# Minibinder variants against a colicin D immunity protein domain

The target is a bacterial colicin D immunity protein domain-containing protein.

Target sequence: MLKANEKIVLSGDEALEILSELEFILISLHNMGSFYADKPFALEEYRKETTDFIDNFGVTRRLAQVRKIISQHFDDTRGEDDMDDIERHVADLVLWRPPAAK

Starting binder sequence: SPLAELINELEVEVEEAKVALSGLRIYLKDLQEELAAVEASGGPGAAERAAEIKRQIVATEARIERTKQRIADLKAEVAAVKPLYAIEQNQ

A model of the two together, with the target as the first chain:
Amino acid sequence: MLKANEKIVLSGDEALEILSELEFILISLHNMGSFYADKPFALEEYRKETTDFIDNFGVTRRLAQVRKIISQHFDDTRGEDDMDDIERHVADLVLWRPPAAK
Amino acid sequence: SPLAELINELEVEVEEAKVALSGLRIYLKDLQEELAAVEASGGPGAAERAAEIKRQIVATEARIERTKQRIADLKAEVAAVKPLYAIEQNQ
């Protein structure tokens, strides 16, 4: 960890911008889950609405915006392992992977 | 303003490319671990599977280098546009 990255500081406005993007996603998904919770006959509609929400409401772009607000405060100089501090941290995360190719 | 929107779009693209780079590094680590397991097993088809994994490793390393270059190029674009935006704000 570079010394510059041991403590990062966000302004209140930056924190509120992060929260705005996160709340949009969280509340929207909660609303969809709640609306369809007692409608098992509409399962395919729920799946379609959820997929369409991700694609049409810029969920990935909103998460990239959140990432920008946080990561802009990091020194992203790569070390001898060719990784910056964020890359090194996330290298061990357990993530969804595509099914094995046959 | 159009320049402000361009700067924000480019900066978001930098973040998206950094996410893609992290995914490639994790995938490379998975391939390296799988190769070690296949070579340790020595079973039927292990040599063919190991050769395929080695090809995937080389391809993934190349994608990592291209993604690093894309990040550098996007950052250079941001650095080029920011002074133009500053001039616009002073008019």

Nothing here is measured in a laboratory: the structures and the effect of each replacement are computed predictions.

## 1. I87A

Binder I87, on helix 2, has no lasting contact with the target. Replacing it with alanine is predicted to be neutral, and the starting sequence remains the working design. A87 makes no steady contact either, which probably explains the indifference.

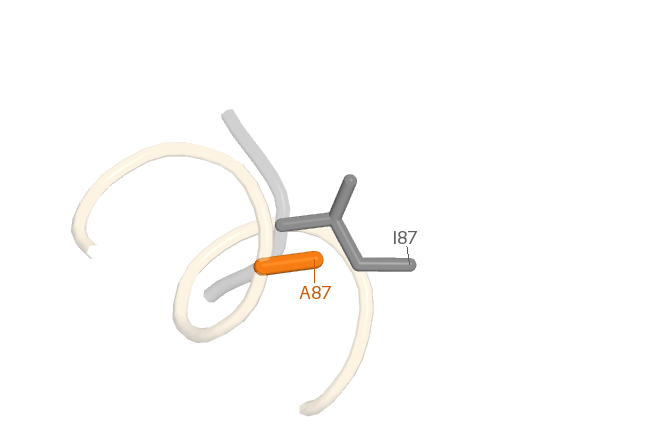
I87A, with the old side chain in gray and the new one in orange; target residues, blue when drawn, are too distant to appear. Each close-up shows one of several predicted models, with close polar atoms joined by dashes; the text follows the consensus of the predictions, so the two can differ.

## 2. E11W

On binder helix 1, E11 lies against target K68 and forms a salt bridge with it. Tryptophan here is predicted to be deleterious, so E11 stays. The variant cannot be placed reliably on the target, leaving its contacts unknown. Loss of the charge pair is a plausible cause.

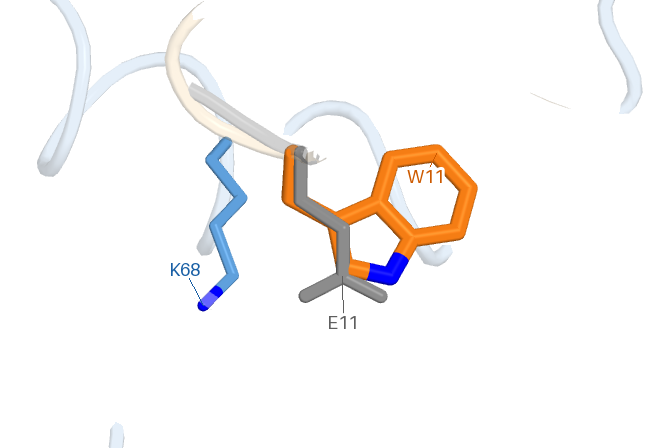
E11W beside target K68.

## 3. K29N

Binder K29, on helix 1, forms a salt bridge with D92 in a target loop. The predicted effect of asparagine is neutral, and the working design keeps K29. N29 has no regular partner, suggesting that this salt bridge adds little.

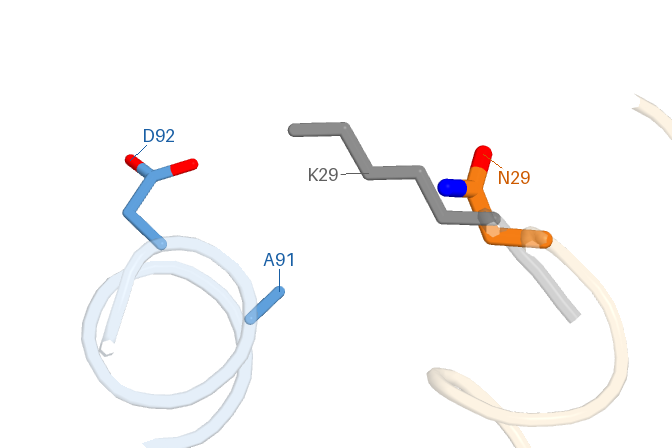
K29N with target A91 and D92.

## 4. E11I

This design puts isoleucine in place of binder E11, the acidic partner of target K68. The replacement is predicted to be deleterious and is dropped. As with tryptophan, no dependable bound arrangement emerges. That two differently shaped hydrophobic residues both fall short points to a need for glutamate's charge.

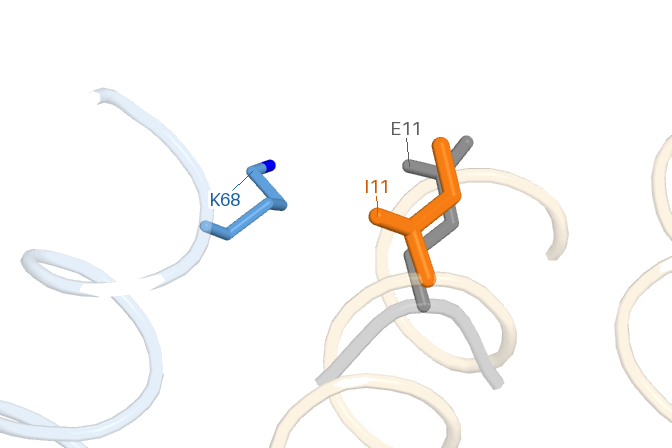
E11I beside target K68.

## 5. A47E

Binder A47 sits on helix 2 without a steady target partner. Glutamate is predicted to be neutral and is not carried forward. E47 finds no partner either, as expected outside the interface. Elsewhere, binder E16 loses its contact with target A64 at no evident cost.

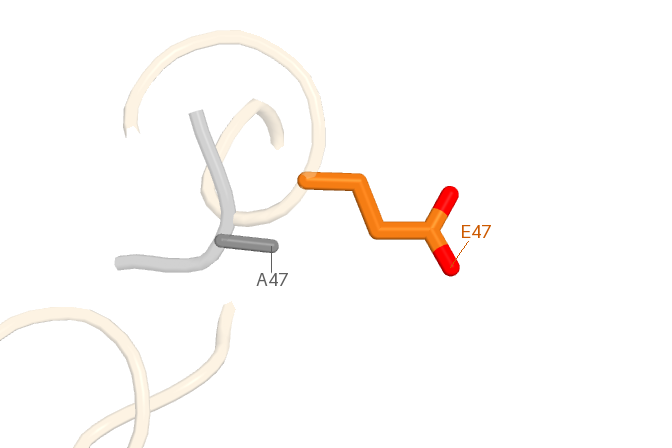
A47E, with no target residue near enough to draw.

## 6. E15N

Binder E15, on helix 1, rests against target R67 and K68, forming a salt bridge with R67 and a hydrogen bond to target S71. Asparagine is predicted to be beneficial, and E15N enters the working design.

N15 stays against both basic residues and hydrogen bonds to R67 and S71. Binder K18 now also lies against R67, and binder I26 meets target L95. A compact amide may let the helix settle closer while preserving polar contacts, outweighing the lost salt bridge.

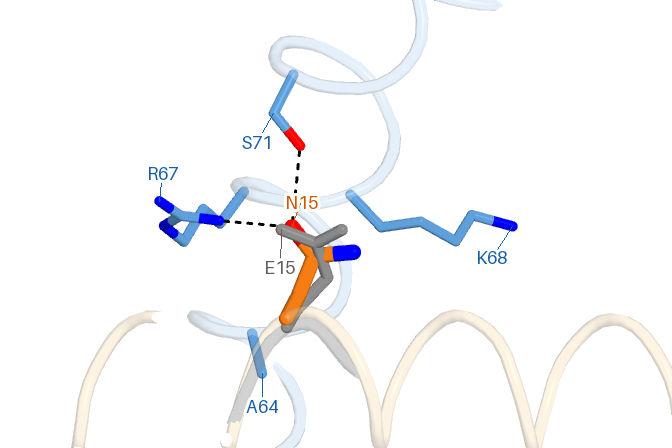
E15N among target A64, R67, K68 and S71.

## 7. K75L

From helix 2, binder K75 makes a salt bridge to target loop residue D76. Leucine is predicted to be deleterious, so K75 is retained. L75 has no steady contact, and two other packing contacts disappear: binder I26 with target L95, and binder K68 with target R78. Binder E65 also no longer sits near the like-charged target D82. Lysine's particular pairing with D76 may help position the binder.

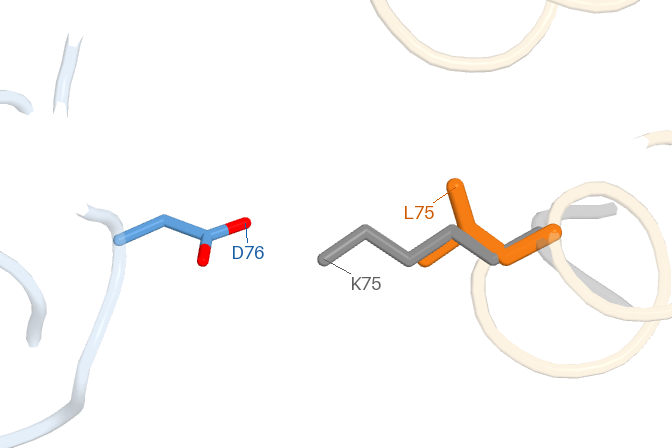
K75L near target D76.

## 8. K75R

Arginine now replaces binder K75, the partner of target D76. This too is predicted to be deleterious, and the working design is unchanged. R75 still forms the salt bridge, so the contacts do not explain the result. Its larger, flatter charged group may fit less well than lysine's amine.

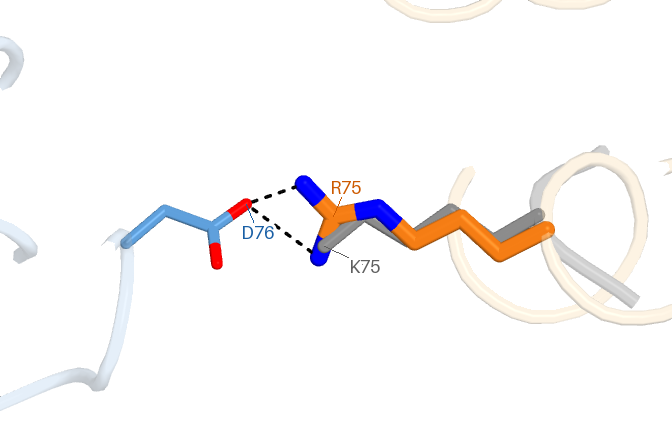
K75R near target D76.

## 9. K75H

Histidine takes the place of the same binder lysine opposite target D76. The prediction is again deleterious, and lysine stays. Shorter and mostly uncharged, H75 holds no contact with the target. Together, the replacements suggest that this position depends on lysine's shape as well as its charge.

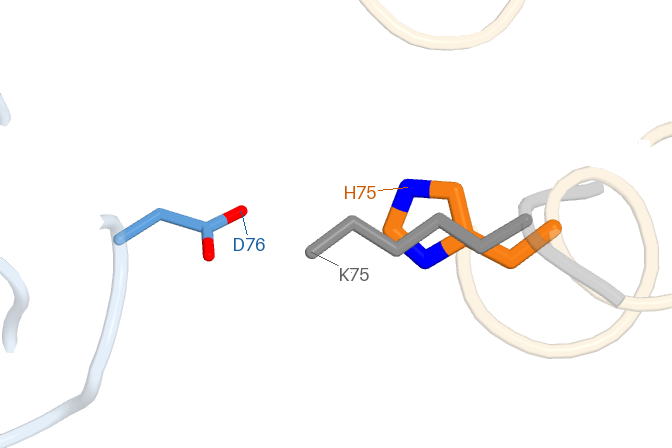
K75H near target D76.

## 10. E13D

Binder E13, on helix 1, has no consistent target contact. Shortening it to aspartate is predicted to be beneficial, making the working design E13D+E15N.

D13 forms a salt bridge with target R61. Around it, binder E9 gains a backbone hydrogen bond to R61, binder E16 settles against R61, and binder V12 meets target A64. Since the charge is unchanged, the gain probably comes from geometry, with the shorter acid holding the arginine where its neighbours can also engage it.

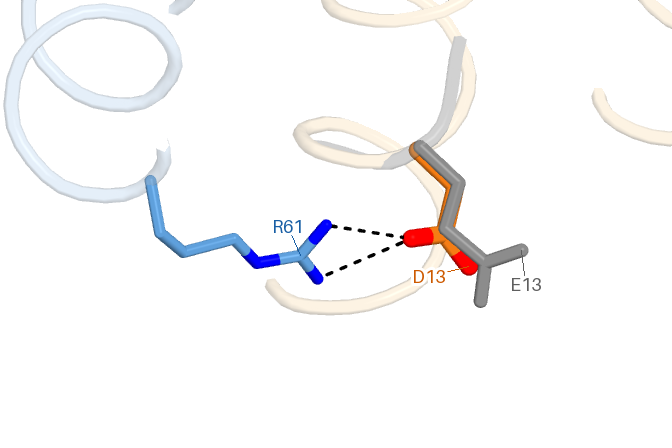
E13D beside target R61.

## 11. S22E

Binder S22, on helix 1, only grazes target E87 and V90. Glutamate is predicted to be neutral, so serine remains. E22 makes fuller contact with both and adds a salt bridge to target R67, but binder K18 now sits close to that arginine's positive charge. The added attraction and repulsion may cancel.

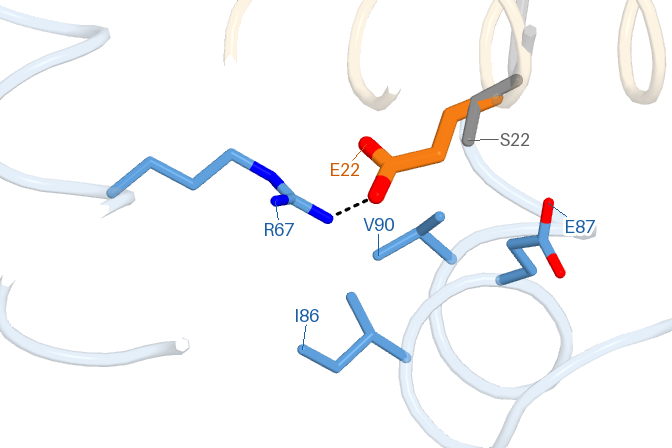
S22E with target R67, I86, E87 and V90.

## 12. K68Q

The binder's own K68, on helix 2, forms a salt bridge with target D82 and lies against target R78 despite their like charges. Glutamine has a deleterious predicted effect and is not kept.

Q68 has no stable partner. Binder R25 also loses its salt bridge to D82, its hydrogen bond to that residue's backbone and its contact with target M83. A new hydrogen bond from binder R49 to the backbone of target A101 does not compensate. Binder K68 and R25 appear to hold this loop together.

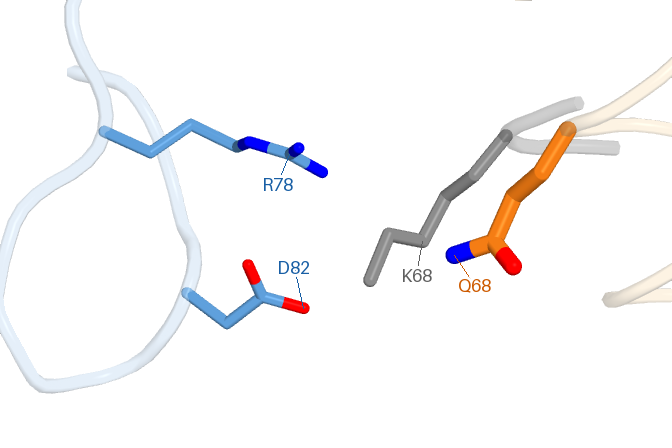
Binder K68Q with target R78 and D82.

## 13. N15W

Binder N15 hydrogen bonds to target R67 and S71 and nestles against target R67 and K68. Tryptophan is predicted to be strongly deleterious, and N15 stays. The modelled complex is too uncertain to assign contacts. The large ring probably crowds the target helix and cannot reproduce the amide's hydrogen bonds.

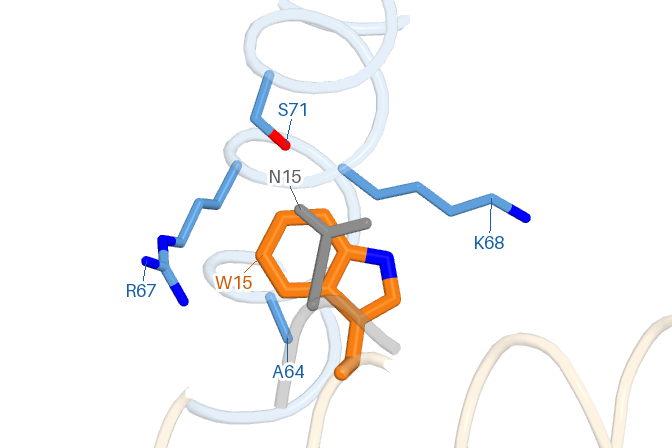
N15W among target A64, R67, K68 and S71.

## 14. K18W

Binder K18, on helix 1, runs alongside target R67 and forms a salt bridge with target D76. A strongly deleterious effect is predicted for tryptophan, so lysine is retained.

W18 gives up both contacts and leans on target E87. Binder R25 loses its hydrogen bond to the target D82 backbone and its contact with target M83, while binder Y27 picks up target P98. Lost charge and added bulk probably disturb the fit along the loop, though this design cannot separate the two.

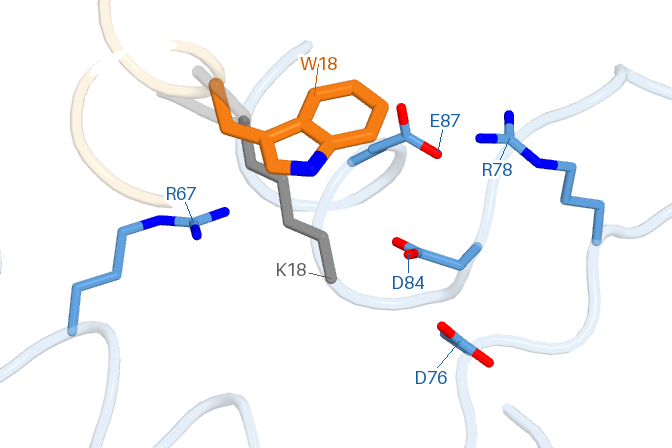
K18W with target R67, D76, R78, D84 and E87.

## 15. D30E

Binder D30, on helix 1, rests against target loop residue R97 and forms a salt bridge with it. Glutamate is predicted to be beneficial, and the working design becomes E13D+E15N+D30E. E30 keeps the salt bridge without the close packing and adds no partner, so the contacts leave the gain unexplained. The longer side chain may pair with R97 at a more comfortable distance.

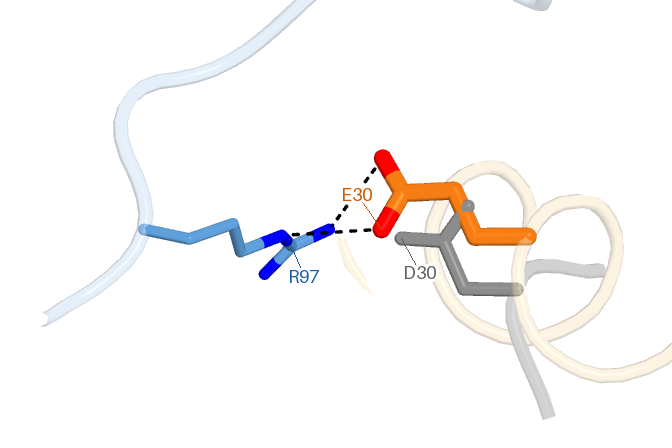
D30E beside target R97.

## 16. D13A

Alanine replaces binder D13, which pairs with target R61. This is predicted to be deleterious, and aspartate stays. A13 has no steady contact, and the interactions that arrived with D13 go too: binder E9's backbone hydrogen bond to R61, binder E16's packing with R61 and binder V12's with target A64. The reversal supports the idea that aspartate organizes this patch.

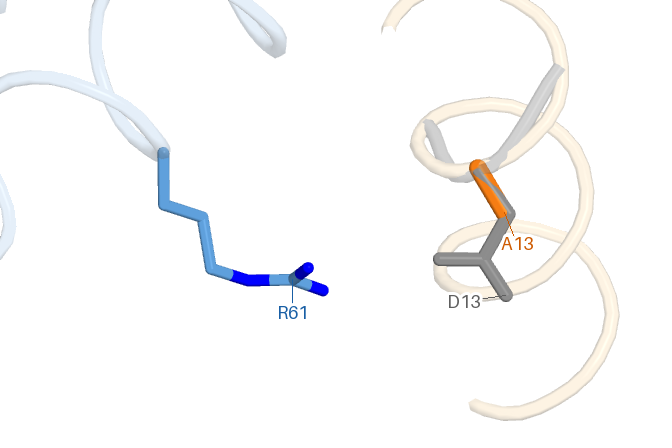
D13A beside target R61.

## 17. E9Y

Binder E9, on helix 1, engages target R61 through a salt bridge and a backbone hydrogen bond. Tyrosine is predicted to be neutral, so the working design keeps E9. Y9 preserves the hydrogen bond and lies against the arginine, where aromatic packing may make up for the lost charge pair.

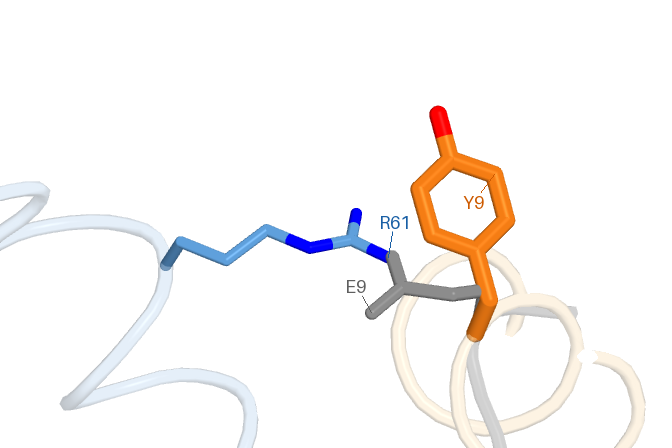
E9Y beside target R61.

## The best design

The best design of the series is E13D+E15N+D30E. Together these replacements are predicted to be strongly beneficial relative to the start, and the interface is modelled with confidence.

Final binder sequence: SPLAELINELEVDVNEAKVALSGLRIYLKELQEELAAVEASGGPGAAERAAEIKRQIVATEARIERTKQRIADLKAEVAAVKPLYAIEQNQ

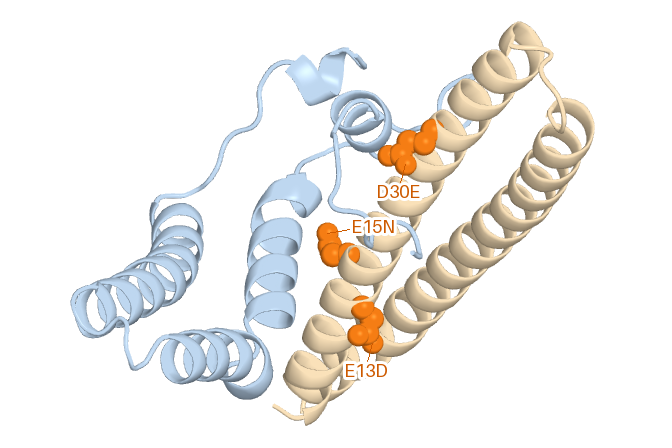
The final complex, with the target in pale blue, the binder in pale orange and the side chains of E13D+E15N+D30E as orange spheres.

## What this target wants from a binder

Binder helix 1 carries most of the interface. Against the basic target helix bearing R61, R67 and K68, the predictions favor glutamate at binder position 11, the shorter aspartate at 13 and a compact, hydrogen-bonding asparagine at 15. Binder V12 and V19 supply nonpolar contact here, though neither is varied.

Along the target loop containing D76 and D82, the predictions favor lysines at binder positions 18, 68 and 75. Binder R25 also grips this loop, but its importance is only inferred. Opposite target R97, glutamate is preferred to aspartate at binder position 30.

The predictions argue against hydrophobic residues at binder position 11, tryptophan at 15 or 18, and removing the charge at 13, 68 or 75. Even arginine falls short at 75. Binder positions 9, 22, 29, 47 and 87 each tolerate the one replacement tried, without gain. Overall, the predictions favor polar side chains of well-matched length and shape over simply adding salt bridges.